# Designing a minibinder for a lasso peptide biosynthesis B2 protein

A phenylalanine sits in a loop of the target, the lasso peptide biosynthesis B2 protein from Clostridium, close to a second phenylalanine, a proline and a lysine. The 72-residue starting minibinder lays its second and third helices across this loop and the neighboring strands and helices. Every structure and change in binding described here is a computer prediction, with nothing measured.

The target, possibly one domain of the full protein: MKKFRVVILSLINIFILDIELRINKFKDVIGKYCDKYEKAETKVYWNCSEDEKVKLQEELDRTIIAIENASELYPFNAKCLHRTLIGYKFLRNKYHIPVKFVIGVKKFPFDSHAWLKWTDEFGGKNVFESEENTNKYQIIIDSSTYRNGVNL

The starting binder: MKEESEEESKKMLEEAEELFKEFKKAIKNNEEPSDEKGQELADILIEFAKNGAKKELEYFIDYLIYFIIYAR

This is the structural model for those sequences.
């Protein structure tokens, strides 16, 4: 019952984000997400017992699955950016899980990709994708440093 | 000396703008940009990121949407 609600919420958020990306500048949408969700409280995760961390991992896994299911149901080609930004919003804002989003580019062939990582203090590993699939990209945007002016 | 550094930065921005104009034209025509032009774009973006040229990076990331949303 509750997993069905998260799929619907994901669809609504993908639709709103798709509209925002079409009518606003990309940099402004990215900045808005950083401004709203990078500052979300994640210190609760540090204080969780091992049992609480297991429950949070289950919520993370269900949330990721719900976002992926919503992306497949979405009729207008939900892309890596949609999943990444919605996951960033949900995991940080609702579950207080310390994730960041990154955007990278590669040269051969030229391509751009967005994905989620755990913050560096928690190992910096990918949330959605295998490390092999993303290690070919050079990260140019990192949500944890985007507004602070710190070099990558 | 300072004028040379500013002139080089201006030249790099102009080159990046010309490159993005080519990508916009290609996307409008349902064409893929050449691999060479894509590689040049990647080099420019990586250089901006490495050097902390955040304002330049923010100015040009609006064109990444063509590869994240519209080309794929």
């Amino acid at each position: 019952m509750k997993k069905f609600r998260v799929v619907i919420l994901s669809l609504i958020n993908i639709f709103i984000l798709d509209i925002e990306l079409r009518i606003n500048k990309f940099k402004d949408v990215i900045g808005k997400y950083c401004d709203k969700y990078e500052k979300a409280e994640t210190k609760v995760y540090w204080n969780c017992s091992e049992d609480e961390k297991v429950k949070l991992q289950e919520e993370l896994d269900r949330t990721i699955i719900a976002i992926e299911n919503a992306s497949e149901l979405y009729p207008f080609n939900a892309k890596c950016l949609h999943r990444t930004l919605i996951g960033y919003k949900f995991l940080r804002n609702k579950y207080h899980i310390p994730v960041k989003f990154v955007i990278g580019v590669k040269k051969f062939p030229f391509d751009s990709h967005a994905w989620l990582k755990w913050t560096d203090e928690f190992g910096g590993k990918n949330v959605f994708e295998s490390e092999e699939n993303t290690n070919k990209y050079q990260i140019i945007i990192d949500s944890s440093t985007y507004r602070n002016g710190v070099n990558l | 000396m300072k004028e040379e550094s500013e002139e080089e930065s201006k030249k790099m921005l102009e080159e990046a703008e010309e490159l993005f104009k080519e990508f916009k034209k290609a996307i409008k025509n349902n064409e893929e940009p050449s691999d060479e032009k894509g590689q040049e774009l990647a080099d420019i973006l990586i250089e901006f990121a490495k050097n902390g040229a955040k304002k330049e990076l923010e100015y040009f990331i609006d064109y990444l949407i063509y590869f994240i949303i519209y080309a794929r």

Each design alters the working design, meaning the best one so far, and is compared with it. Changes are always in the binder.

## Design 1: I61->L

What happens with I61->L? The isoleucine, in helix 3, rests against target F26, K27 and I141.

Result: The change is computed to be favorable and enters the working design. Leucine keeps the same partners, while binder I68 reaches target F26 and binder L45 moves from target I140 to F110. Leucine branches farther from the backbone and suits helices better, which may let this face settle more comfortably.

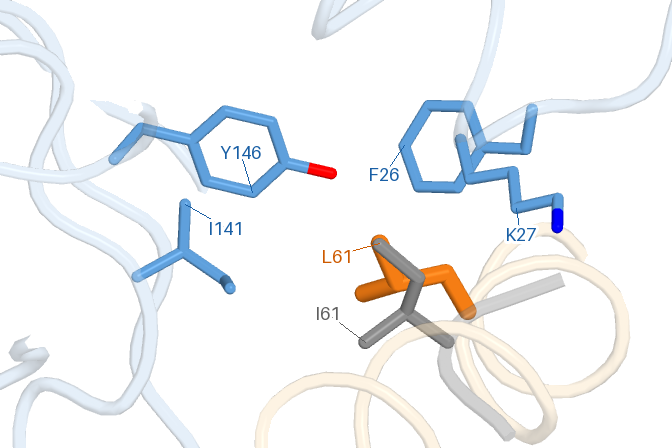
I61->L beside target F26, K27, I141 and Y146, with the old side chain gray, the new one orange and target residues blue. Each close-up shows one of several predicted models, with close polar atoms joined by dashes; the text goes by what most predictions agree on, which may be fewer bonds.

## Design 2: P33->Q

How does P33->Q fare? This proline lies in the loop before helix 2 and has no lasting contact with the target.

Result: The design is predicted to bind more tightly, so Q33 stays. Glutamine hydrogen-bonds to the backbone of target F110, and binder F20 now meets that residue too. Proline has no hydrogen-bond donor, so the new bond is a plausible source of the gain.

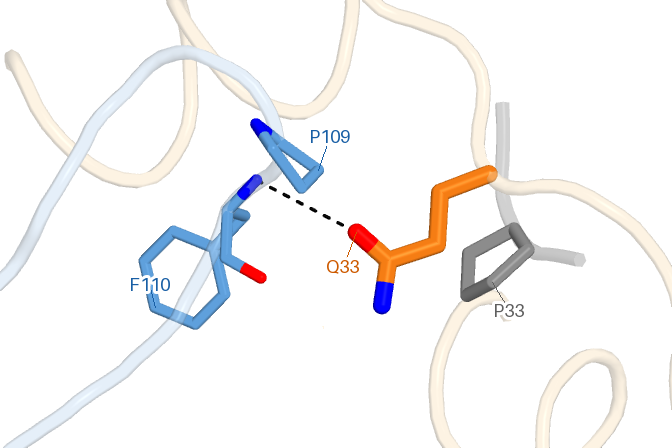
P33->Q near target P109 and F110.

## Design 3: L64->H

What does L64->H do in helix 3, where the leucine lies against target F110?

Result: This is expected to hurt, and leucine is retained. Histidine finds no stable partner and the binder shifts. Binder D43 and D62 pick up contacts with target lysines, but F20 leaves target F110 and L57 leaves target I141. A polar ring probably substitutes poorly for leucine in this greasy spot.

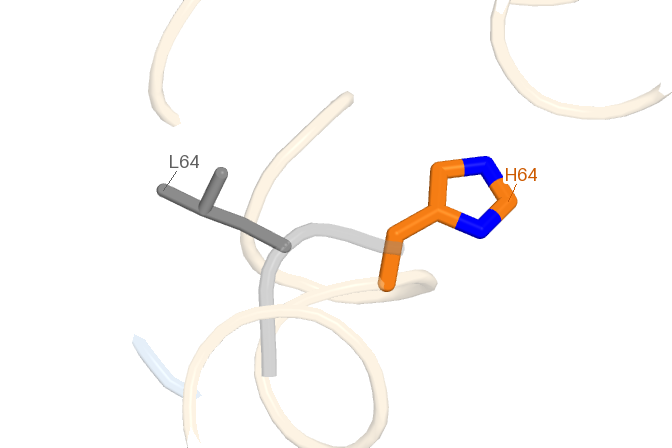
L64->H with the earlier binder overlaid on the new pose and no target residue near enough to draw.

## Design 4: L57->Y

What follows from L57->Y? This helix 3 leucine nestles against target I140 and I141.

Result: The change is computed to be strongly unfavorable and is dropped. The binder can no longer be placed reliably on the target, so there are no new contacts to interpret. Tyrosine may simply be too bulky for the space beside the two isoleucines.

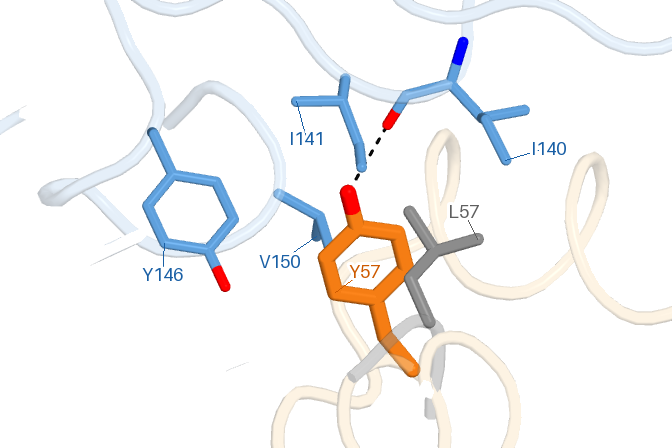
L57->Y with target I140, I141, Y146 and V150.

## Design 5: L61->M

How does L61->M compare, given that the leucine touches target F26, K27 and I141?

Result: Predicted binding is essentially unchanged, and L61 remains. Methionine keeps those partners and extends to target I30, while binder L57 loses target I141. The gain and loss may cancel, and the position seems to accept either hydrophobic chain.

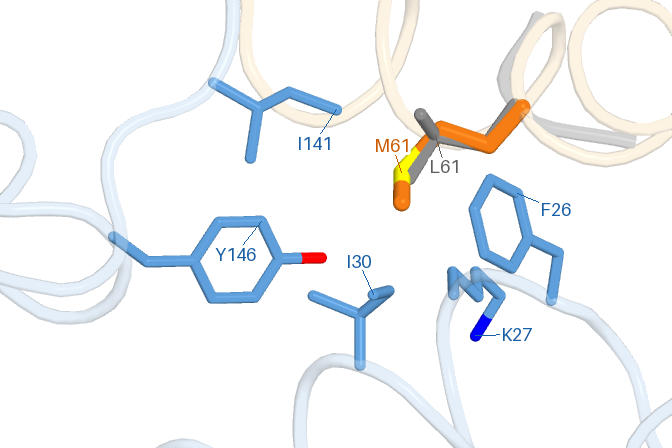
L61->M among target F26, K27, I30, I141 and Y146.

## Design 6: A42->S and N51->D

What do A42->S and N51->D do together? Both are in helix 2, where A42 sits against target K107 and F110, and N51 only grazes target N151.

Result: The pair is predicted to bind more weakly and is set aside. S42 stays by target K107 and hydrogen-bonds to the backbone of K106, but loses F110. D51 holds no contact. Trading a nonpolar contact for a polar one may be costly, although the aspartate could also be responsible.

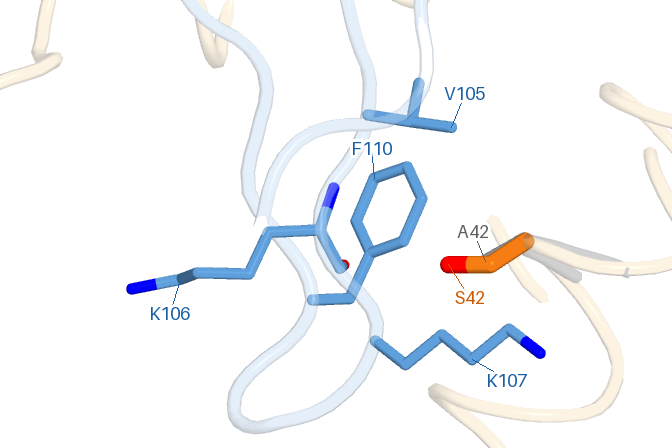
A42->S with target V105, K106, K107 and F110.

## Design 7: L64->Y

What about L64->Y, replacing the leucine that touches target F110?

Result: This is expected to hurt badly, so the working design keeps L64. Tyrosine makes no sustained contact, and as with histidine, binder F20 loses target F110 and L57 loses target I141. Both rings are rigid and carry polar atoms, suggesting that a compact aliphatic chain fits better.

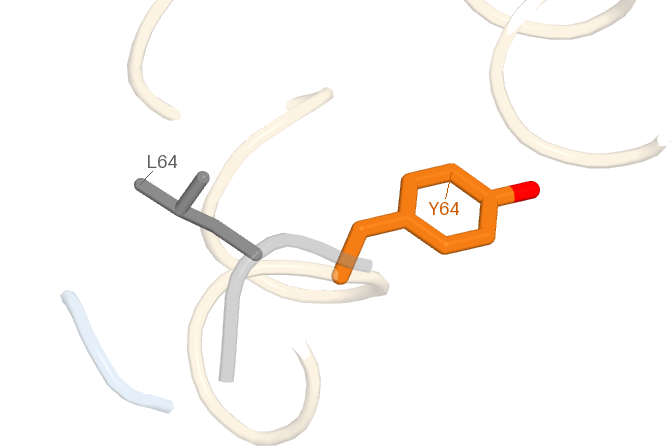
L64->Y with the earlier binder overlaid on the new pose and no target residue near enough to draw.

## Design 8: G38->S and Q39->E

How do G38->S and Q39->E affect helix 2? G38 brushes target K107 and F110, while Q39 leans on target F108.

Result: Together they are computed to be favorable, and both are carried forward. S38 meets target P109 and F110 and hydrogen-bonds to the F110 backbone. E39 keeps target F108 and adds K107. Serine gives the loop another polar anchor and glutamate complements the lysine's charge, so either or both could explain the gain.

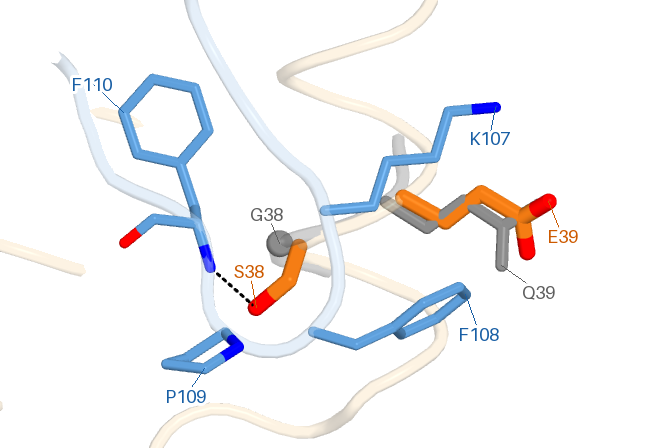
G38->S and Q39->E beside target K107, F108, P109 and F110.

## Design 9: D62->F and A71->N

What comes of D62->F with A71->N, both in helix 3? D62 touches target K25 and hydrogen-bonds to the backbone of target F26. A71 skims target D111 and S112.

Result: The design is predicted to bind far more weakly, and neither change is kept. F62 contacts target F26, K27, I30, I141 and Y146, while N71 has no regular partner. The binder slides, gaining a salt bridge from E58 to target K27 but losing its K54 bond to the target Y146 backbone and its F20 and L57 contacts with target F110 and I140. Phenylalanine cannot replace the aspartate's hydrogen bond, a likely cause, though N71 may contribute.

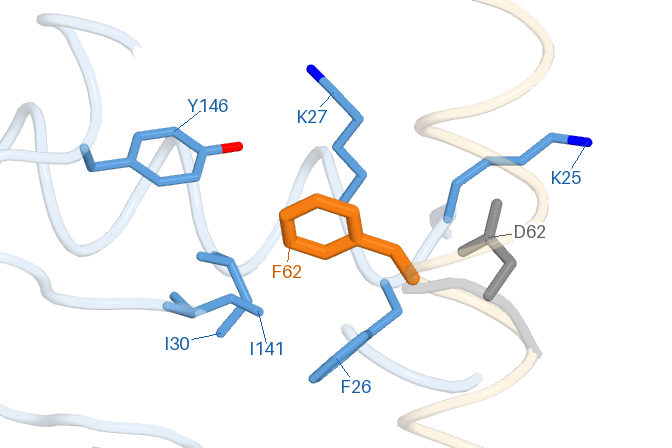
D62->F with target K25, F26, K27, I30, I141 and Y146.

## Design 10: A42->N and G52->A

What is the effect of A42->N with G52->A? A42 lies against target K107 and F110, and G52, in the loop before helix 3, lightly touches target N151.

Result: The combination is computed to be very unfavorable and is discarded. No trustworthy binding arrangement emerges. Asparagine may crowd the target loop, or alanine may strain a turn that needs glycine, and this design cannot separate the two.

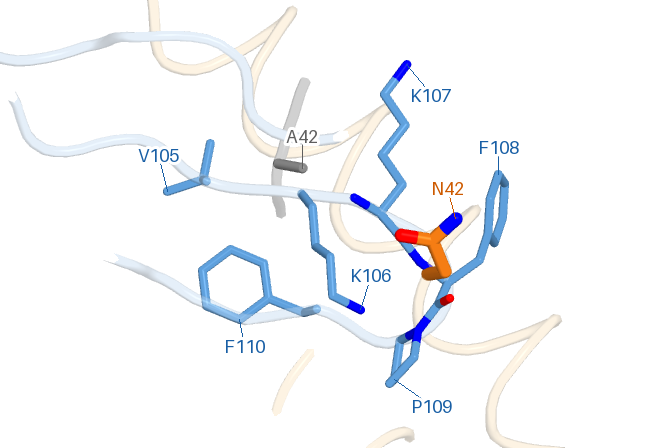
A42->N overlaid on the earlier pose, with target V105, K106, K107, F108, P109 and F110.

## Design 11: I46->V and I69->M

How do I46->V and I69->M fare? I46 in helix 2 contacts target V105 and Q138, and I69 in helix 3 contacts target K79.

Result: The pair is expected to help and joins the working design. V46 retains only target Q138, while M69 keeps target K79 and reaches L81 and H82. Methionine's longer, flexible chain plausibly covers more of that surface, but neither change is tested alone.

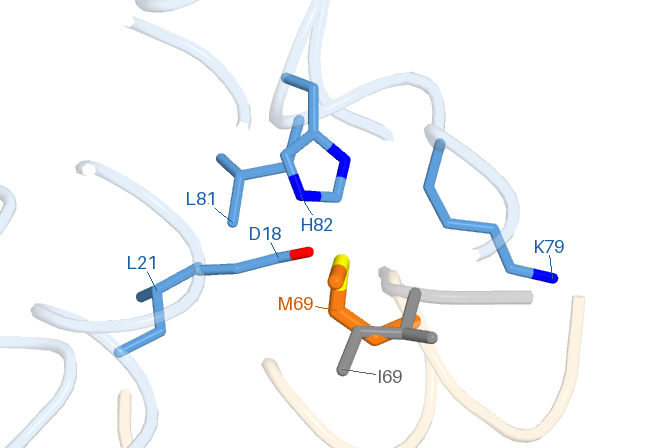
I69->M near target D18, L21, K79, L81 and H82.

## Design 12: L61->P and R72->Y

What happens with L61->P and R72->Y? L61 rests on target F26 and K27, while R72, at the binder's C-terminus, has only a glancing contact with target D111.

Result: Much weaker binding is predicted, and both changes are left behind. The binder adopts another pose, with P61 out of contact and Y72 against target F4. Proline lacks the backbone hydrogen a helix needs and probably disrupts helix 3, although the tyrosine's share is unknown.

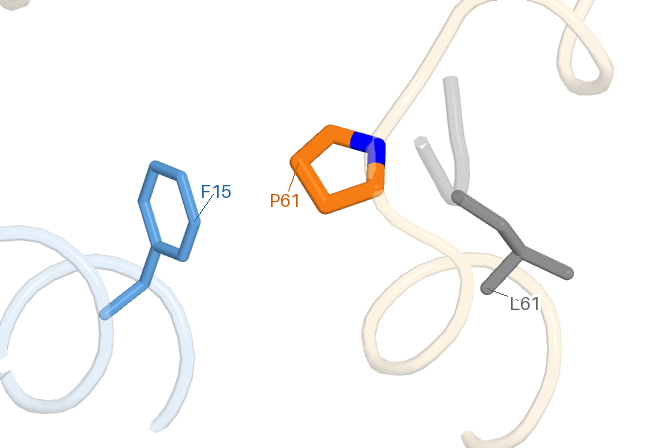
L61->P with the earlier binder overlaid on the new pose, near target F15.

## Design 13: E7->K and I68->M

What do E7->K and I68->M bring? E7, in helix 1, makes no consistent target contact, and I68, in helix 3, touches target F26 and S112.

Result: They are computed to be unfavorable and are not adopted. K7 stays clear of the target, while M68 adds target C80, I103 and H113 to the old partners. Binder I65 gains target L21 and L81, and M69 loses target K79. The contacts alone do not explain the decline.

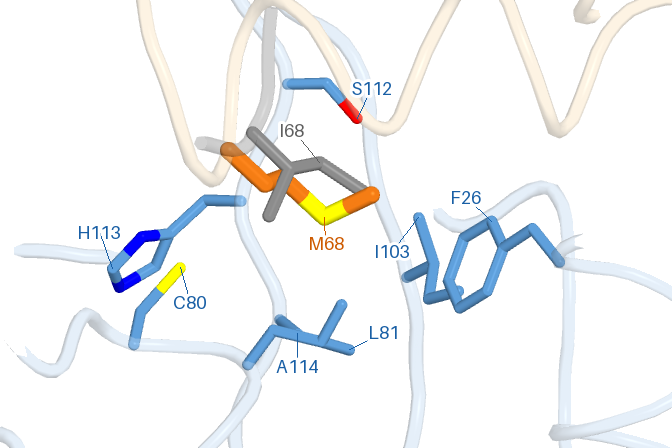
I68->M with target F26, C80, L81, I103, S112, H113 and A114.

## Design 14: I68->M

What does I68->M do by itself, replacing the isoleucine against target F26 and S112?

Result: It too is expected to hurt, so I68 stays. Methionine reaches the same wider set of residues, while binder I65 gains target L81 and M69 loses it. This change is thus enough to lower predicted binding without K7. The longer chain may disturb its neighbors or pay a price for being held still.

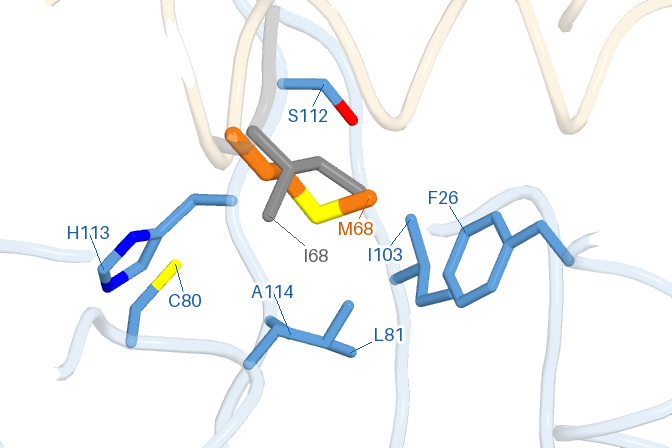
I68->M alone, among target F26, C80, L81, I103, S112, H113 and A114.

## Design 15: D35->E and L64->I

How do D35->E and L64->I compare? D35 in helix 2 touches target F108, and L64 touches target F110.

Result: The pair is computed to be about neutral, and the working design stands. Both new residues keep the old partners. Binder S38 gains target F108 and D62 gains target K27, while F20 and Q33 lose target F110. These shifts may balance, and isoleucine's tolerance fits an aliphatic preference at position 64.

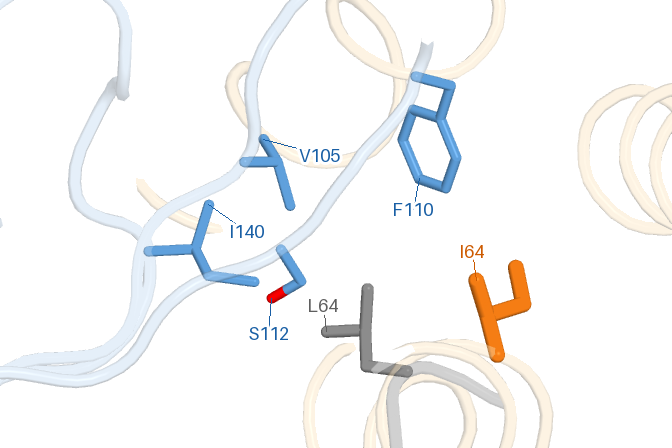
L64->I with target V105, F110, S112 and I140.

## Design 16: I27->Y

What does I27->Y do at a helix 1 position with no persistent target contact?

Result: The design is predicted to bind more weakly, and isoleucine is kept. Tyrosine does not engage the target either, but binder Q33 no longer lies against target F110. The effect may be indirect, with the larger ring nudging the binder's nearby loop.

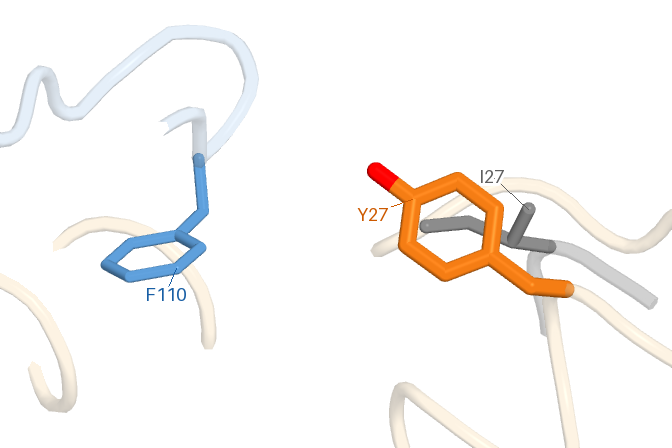
I27->Y with target F110.

## What this target wants from a binder

Design 11 is the best overall, carrying P33->Q, G38->S, Q39->E, I46->V, I61->L and I69->M. It is predicted to bind far more tightly than the start, with a confidently modelled interface.

Its sequence: MKEESEEESKKMLEEAEELFKEFKKAIKNNEEQSDEKSEELADILVEFAKNGAKKELEYFLDYLIYFIMYAR

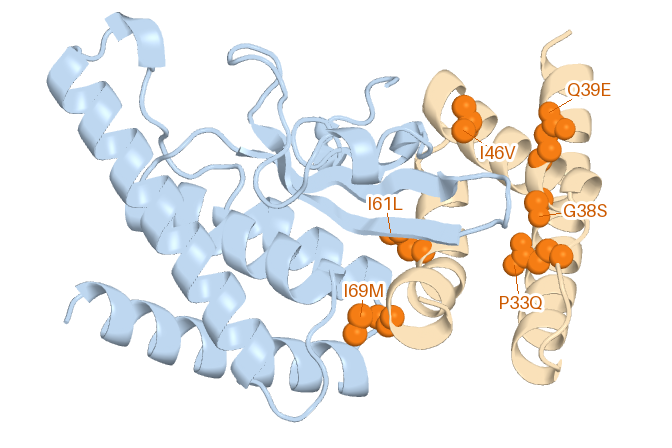
The whole complex, with the target pale blue, the binder pale orange and side chains that differ from the start as orange spheres.

The predictions favor enclosing target F110 with nonpolar side chains, here binder F20, F23, L41, A42, L45, L64 and F67, while Q33 and S38 hydrogen-bond to its backbone. Acidic binder residues at 39 and 43 form salt bridges with target K107.

Along the binder's helix 3, they favor moderately sized hydrophobic residues: leucine at 57 against target I140 and I141, leucine or methionine at 61 and isoleucine at 68 against target F26, and leucine or isoleucine at 64. Methionine at 69, introduced with valine at 46, reaches target L81 and H82. Polar anchors complete the interface, with binder D62 bonding to the target F26 backbone and K54 and E58 to target Y146.

The predictions argue against tyrosine at binder positions 27, 57 and 64, histidine at 64 and methionine at 68. Polar residues at 42, proline at 61 and phenylalanine at 62 also look risky, though each appears only alongside another change. Touching more target residues does not by itself improve predicted binding, so the designs to favor add contacts while preserving the fit around target F110, F26 and I140.